# Designing a minibinder against a putative mannose-1-phosphate guanylyltransferase

Target sequence: MGVKDLVVVETKDAVLVAHKDKVQQVKNIVAQLKKNNRTEYLQHREIFRPWGSHDTIAEGPRFQVKHVIVLPGHITAKQIHYHRTEHWIVVSGTAKVHLEDKTYLVSENESTYIPVGVPHAIENPGKIPLEIIEVRSGVYLEEDDVIRVPSSGVGY

Starting binder: GRGFYLSKKLRAKVKDPDKFEDAMEDILEAAFDAYEELEKNGASEEEIEAAYDIYLEAAADVVDEYVDNPDDAEMFKKIIRIILGR

Modelled complex:
Amino acid sequence: MGVKDLVVVETKDAVLVAHKDKVQQVKNIVAQLKKNNRTEYLQHREIFRPWGSHDTIAEGPRFQVKHVIVLPGHITAKQIHYHRTEHWIVVSGTAKVHLEDKTYLVSENESTYIPVGVPHAIENPGKIPLEIIEVRSGVYLEEDDVIRVPSSGVGY
Amino acid sequence: GRGFYLSKKLRAKVKDPDKFEDAMEDILEAAFDAYEELEKNGASEEEIEAAYDIYLEAAADVVDEYVDNPDDAEMFKKIIRIILGR
């Protein structure tokens, strides 16, 4: 194990060595650059729908994280995405997941995976608000990567 | 760009949510920068995963500092693990 104040990852061809002070210095520089742009990105992003709401809580080039609330007895529109996968983590309540031609329940503190190109929807069969964290992964996360499956529902 | 922002409901679960968001954004960006550099240098999947473990641990420490409720803390840690690809 290395010297105090040093974090080391051993590799065959590269050493990822991060002295705690150097890592903090890099973080400080990056944080300063982000603060110069942050006032433009502090706006409220929560979007309300008849079935509930969704809010973007993090994003980057290959991921987007959303906080989703589905009201009791409601269901989101069934959608297909061709360039991303999704993970759904149930925070509160019970989700009835519609995935292609099957349905199943996902309990509090459990998660489920939504593959690319599969029709999916989230239903709250319960009596309390369903709270889900949705993590999107992929190389193309633009909002136009959505195909709605006809079901007369309101889109996401 | 964009950073790490919490919804209104999730902000209520965190002490000093602005600082929490800043710290998480910094850690996630540092992690992705490290991954990109390792990939450029031909690092193995095991080596890249080990690097992500370092940043996952740093993020988990931040979660434990800012989130008192253990169920909420576990939720945040699950989110971060998925974002980092673990």

All structures and outcomes here reflect how a computer model sees the interface, and none was measured in a laboratory.

## The binder's helices and strand

Problem: What does lysine in place of the binder's Asp71, in helix 4, do?

Solution: Computed binding is about unchanged. The starting design has no reliable placement on the target, and Lys71 only grazes target Asn109. The start remains the current lead.

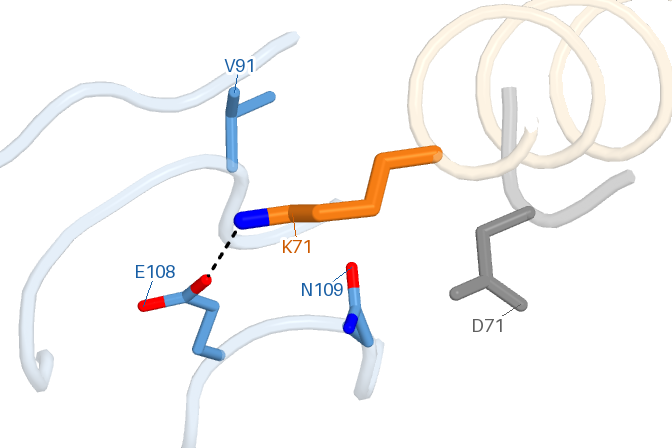
Lysine in place of Asp71 near target Val91, Glu108 and Asn109, with the old side chain gray, the new one orange and target residues blue. Throughout, dashed lines are the polar contacts of just the one model drawn; the discussion ignores those that don't recur across predictions.

Problem: What about phenylalanines in place of both Glu25 (helix 2) and Ile83 (helix 4)?

Solution: The pair is predicted to be harmful and is dropped. Neither design docks convincingly, so contacts cannot assign the blame.

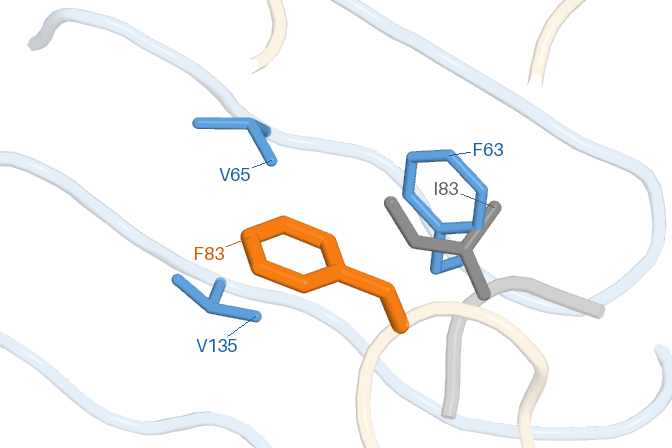
Phenylalanine in place of Ile83, with target Phe63, Val65 and Val135.

Problem: How does lysine in place of Glu74, in helix 4, fare?

Solution: This charge reversal is predicted to be harmless. Placement stays uncertain, and the mutation is not kept.

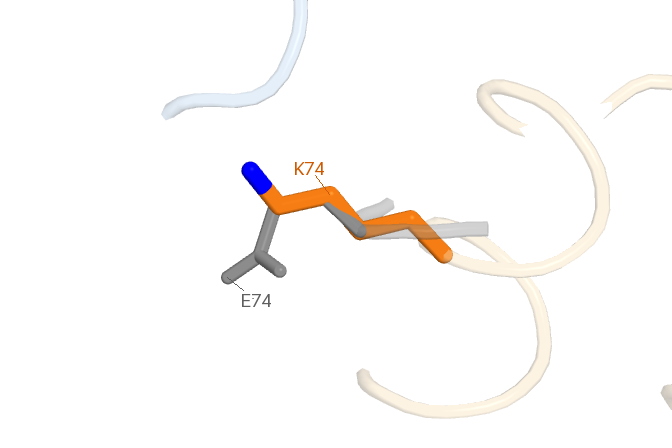
Lysine in place of Glu74, with no target residue close enough to draw.

Problem: Does tryptophan in place of Ile54, in helix 3, matter?

Solution: Computed binding hardly moves. The larger ring brings no settled binding mode, so Ile54 stays.

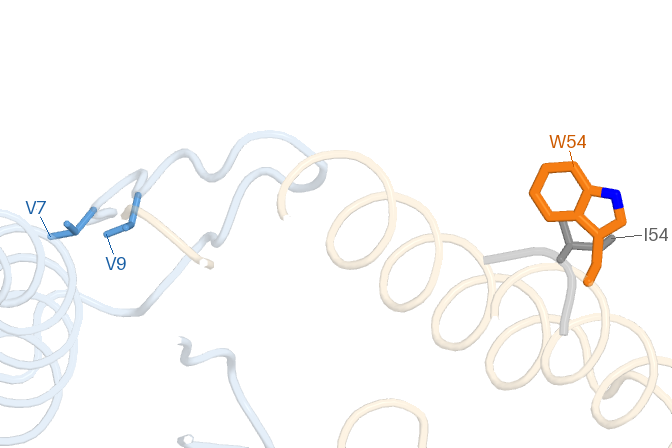
Tryptophan in place of Ile54, with target Val7 and Val9.

Problem: What follows from lysine in place of Phe4, in the binder's strand?

Solution: It is predicted to destabilize the complex and is discarded. Losing a hydrophobic ring may matter, but neither design offers dependable contacts to check.

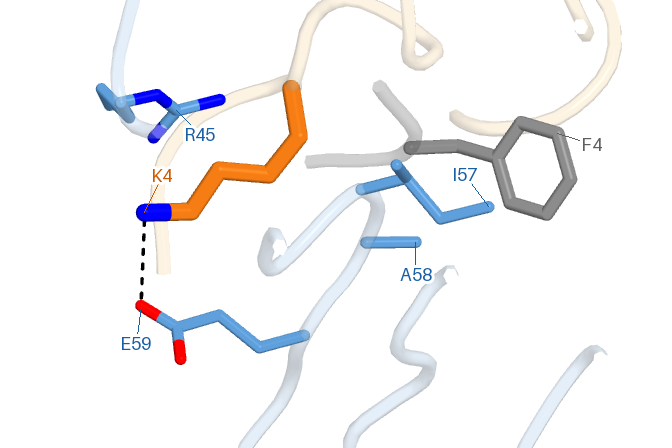
Lysine in place of Phe4 near target Arg45, Ile57, Ala58 and Glu59, with the old binder overlaid on the new pose.

## The N-terminal region and the helical faces

Problem: What happens with valine in place of Arg2, in the opening loop, and methionine in place of Ile82, in helix 4?

Solution: Computed binding goes up, and this design becomes the current lead. A definite pose emerges, with Val2 against target Phe63 and Met82 against target His87, Ile89 and Val135. Both nonpolar side chains plausibly suit these largely hydrophobic surfaces, though neither can be credited alone.

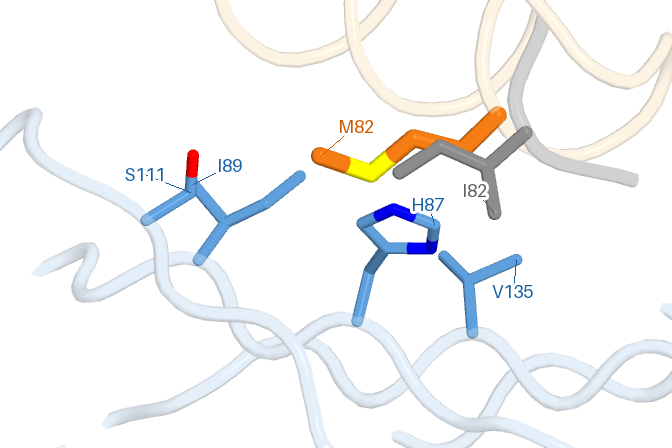
Methionine in place of Ile82, with target His87, Ile89, Ser111 and Val135.

Problem: How does the current lead respond to lysine in place of Glu47, in helix 3?

Solution: The mutation is predicted to be harmful, so Glu47 stays. The pose becomes uncertain, although the glutamate had no consistent target contact whose loss would explain it.

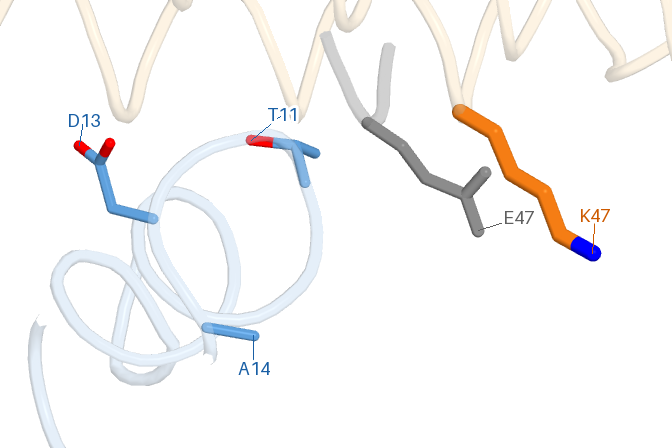
Lysine in place of Glu47, with target Thr11, Asp13 and Ala14.

Problem: What about tyrosine in place of Ser7, in the loop after the strand?

Solution: Computed binding goes down, and serine is retained. Ser7 hydrogen-bonds to target His67, whereas the tyrosine design has no reliable placement. The ring may be too bulky to preserve that close polar contact.

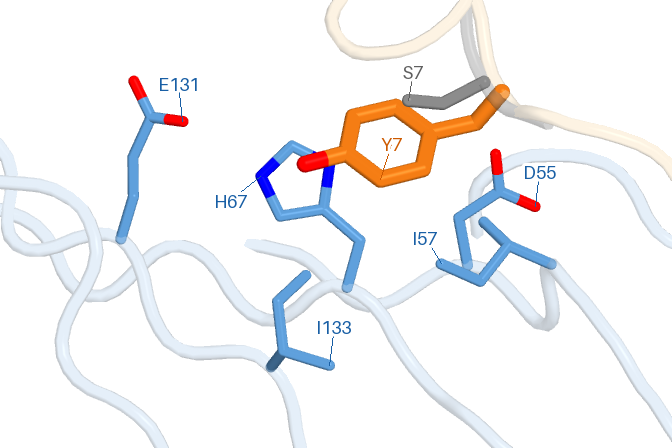
Tyrosine in place of Ser7, overlaid on the earlier pose, with target Asp55, Ile57, His67, Glu131 and Ile133.

Problem: What does methionine in place of Asp33, in helix 2, change?

Solution: It is predicted to be harmless, and is not adopted. Asp33 brushes target Val23, while Met33 finds no lasting partner. The binder shifts and its Phe32 meets target Arg62, without net benefit.

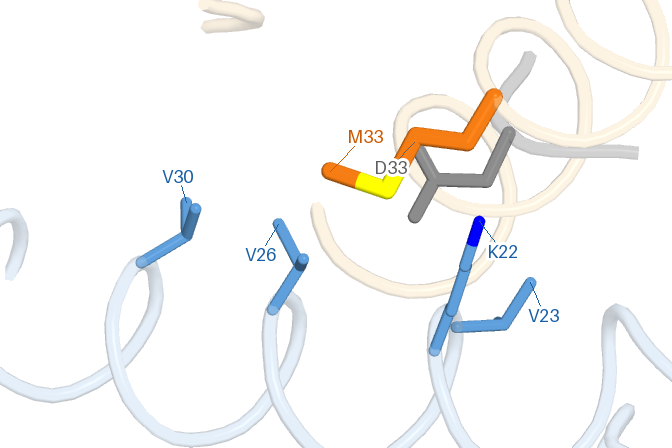
Methionine in place of Asp33, with target Lys22, Val23, Val26 and Val30.

Problem: How does histidine in place of Met82 compare?

Solution: Histidine is predicted to destabilize the complex, so methionine stays. Packing against target His87, Ile89 and Val135 gives way to an uncertain pose. The polar ring probably suits this greasy patch poorly.

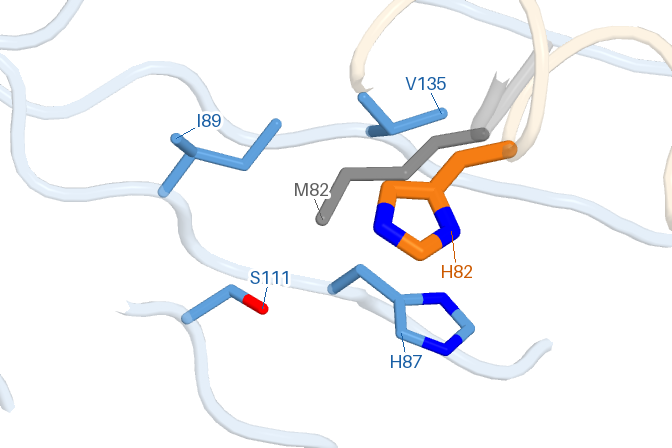
Histidine in place of Met82, with target His87, Ile89, Ser111 and Val135.

Problem: Does serine in place of Ala50, in helix 3, make a difference?

Solution: Computed binding stays about level. The pose moves, but neither residue steadily touches the target, and Ala50 remains.

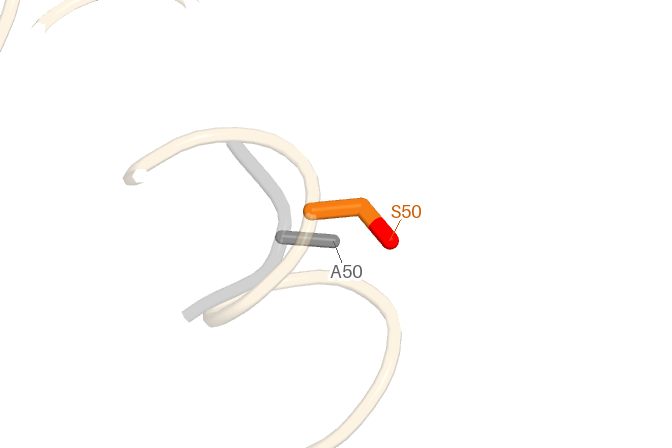
Serine in place of Ala50, with the old binder overlaid on the new pose and no target residue close enough to draw.

## The strand pairing and helix 3

Problem: What comes of lysine in place of Tyr5, in the strand?

Solution: Computed binding goes up sharply, making this the current lead. Tyr5 rests against target Tyr41 and Glu59 and hydrogen-bonds to Glu59. Lysine gives these up and lies against target Leu42, keeping the backbone hydrogen bond with target Ile57 as the binder shifts. Its flexible chain may let the strand settle better, but the contacts alone do not explain so large a gain.

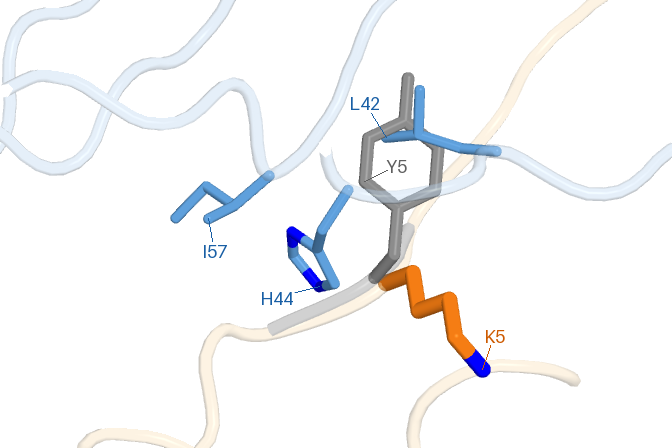
Lysine in place of Tyr5 near target Leu42, His44 and Ile57, with the old binder overlaid on the new pose.

Problem: What about arginine in place of Asp53, in helix 3?

Solution: The mutation is predicted to be harmless and is left out. Neither side chain holds a target contact, although the binder's Ile54 gains packing against target Lys20.

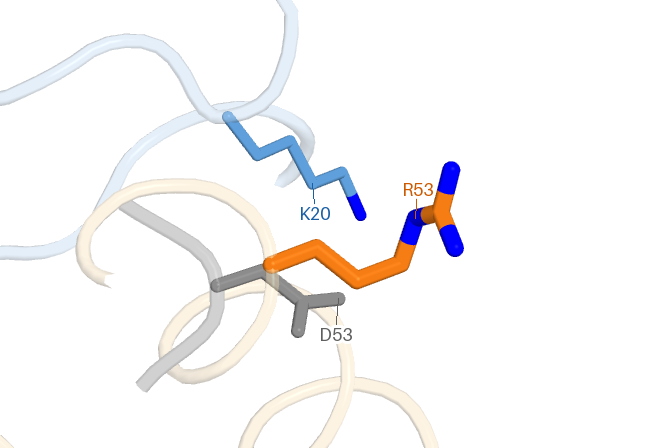
Arginine in place of Asp53, with target Lys20.

## The loop after the strand and helix 4

Problem: How do serine in place of Leu6, in the loop, and glutamine in place of Glu21, in helix 2, fare together?

Solution: They are predicted to be very harmful and are not kept. The binder loses its defined placement, though Leu6 only skimmed target His44 and Ile57, and Glu21 had no regular partner. Leucine might support the loop's shape, but the two effects cannot be separated.

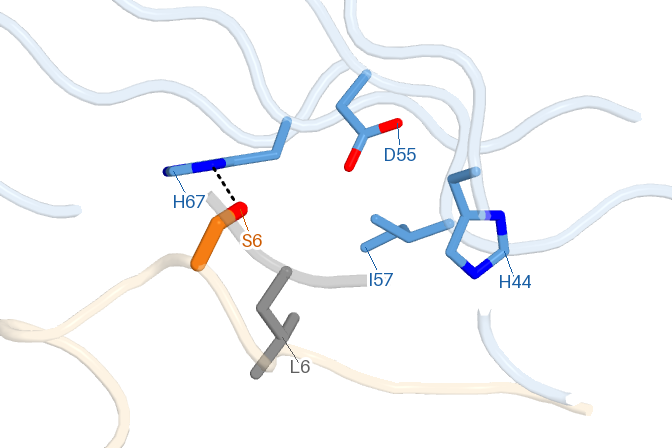
Serine in place of Leu6, with target His44, Asp55, Ile57 and His67.

Problem: What does phenylalanine in place of Met82 do?

Solution: It is predicted to stabilize the complex, and this design becomes the current lead. Phe82 keeps methionine's packing on target His87, Ile89 and Val135 and adds Ser111, while its backbone hydrogen-bonds to target Ser137. Given histidine's result, the patch seems to favor nonpolar bulk over just any ring.

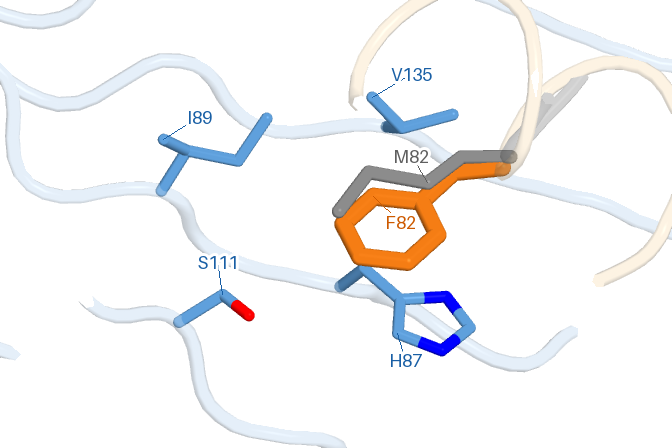
Phenylalanine in place of Met82, with target His87, Ile89, Ser111 and Val135.

## Helices 2 and 3 and the strand

Problem: Does alanine in place of Lys19, in helix 2, matter?

Solution: Computed binding is essentially unchanged, consistent with neither residue engaging the target. Lys19 stays.

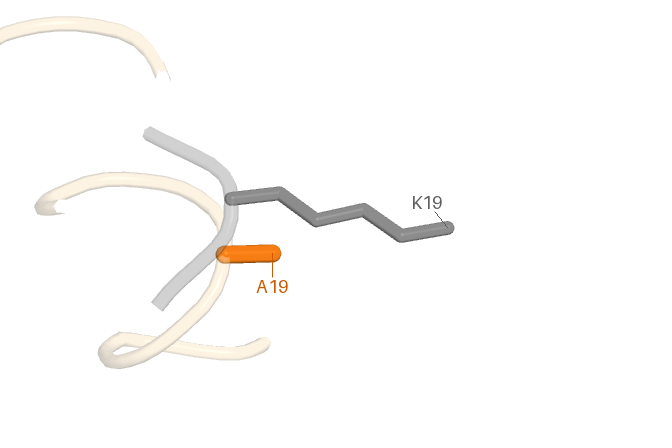
Alanine in place of Lys19, with no target residue close enough to draw.

Problem: What about aspartates in place of Asn41 (helix 2) and Glu57 (helix 3)?

Solution: Together they are predicted to be harmless, and neither is adopted. The pose shifts, and glancing contacts of Asn41 with target Glu10 and Glu57 with target Lys22 disappear, suggesting these contribute little.

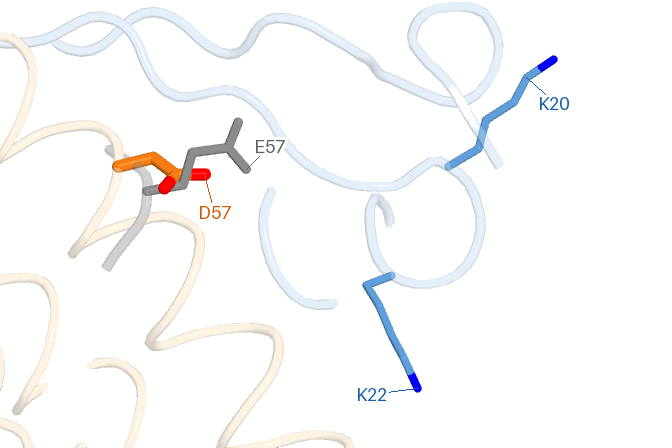
Aspartate in place of Glu57, with target Lys20 and Lys22.

Problem: What results from valine in place of Gly3 and tyrosine in place of Phe4, both in the strand?

Solution: Computed binding holds about steady, so the current lead stands. The binder shifts and Val3 adds packing on target Leu42. Position 3 keeps its backbone hydrogen bond with target Glu59, and either ring at position 4 rests on target Ala58, which may explain the similar result.

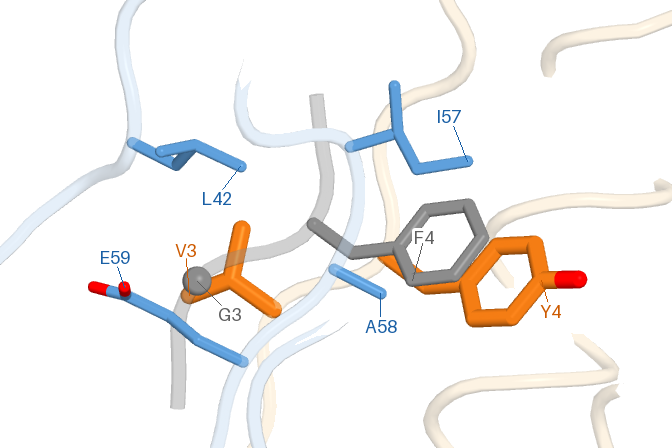
Valine in place of Gly3 and tyrosine in place of Phe4, with target Leu42, Ile57, Ala58 and Glu59.

## The whole interface

The best design carries Val2, Lys5 and Phe82. It is predicted to bind far better than the start, with a confidently modelled interface.

Final binder: GVGFKLSKKLRAKVKDPDKFEDAMEDILEAAFDAYEELEKNGASEEEIEAAYDIYLEAAADVVDEYVDNPDDAEMFKKIIRFILGR

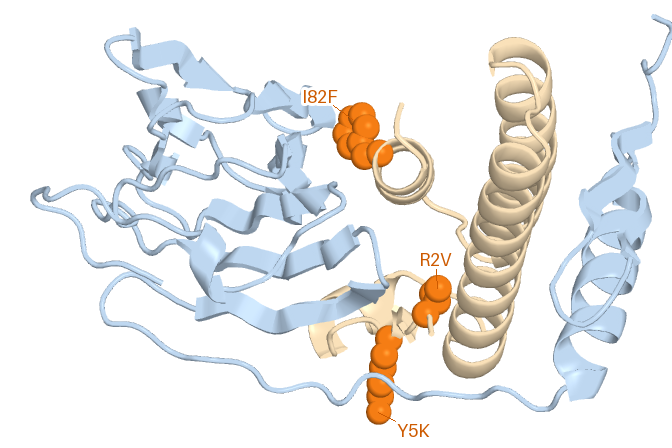
The final complex, with the target pale blue, the binder pale orange and side chains that differ from the start as orange spheres.

The predictions favor a binder strand that pairs, through the backbones of positions 3 and 5, with target Glu59 and Ile57. They prefer an aromatic ring at position 4, over target Ala58, and lysine rather than tyrosine at position 5, which in the final model lies against target His44. The small, polar Ser7 hydrogen-bonds to target His67, and Lys9 forms a salt bridge with target Glu131.

On the target's hydrophobic sheet, the predictions favor large nonpolar side chains from helix 4. Phenylalanine does best of those tried at position 82, against target His87, Ile89, Ser111 and Val135. The binder's Ile79 and Ile83 cover target Val65, while its Val2, Phe32 and Ile83 meet target Phe63.

The predictions argue against histidine at binder position 82, tyrosine at 7 and lysine at 4 or 47, and against pairing Ser6 with Gln21 or Phe25 with Phe83. The mutations tried at positions 19, 33, 41, 50, 53 and 57, which have little or no target contact, offer no computed gain.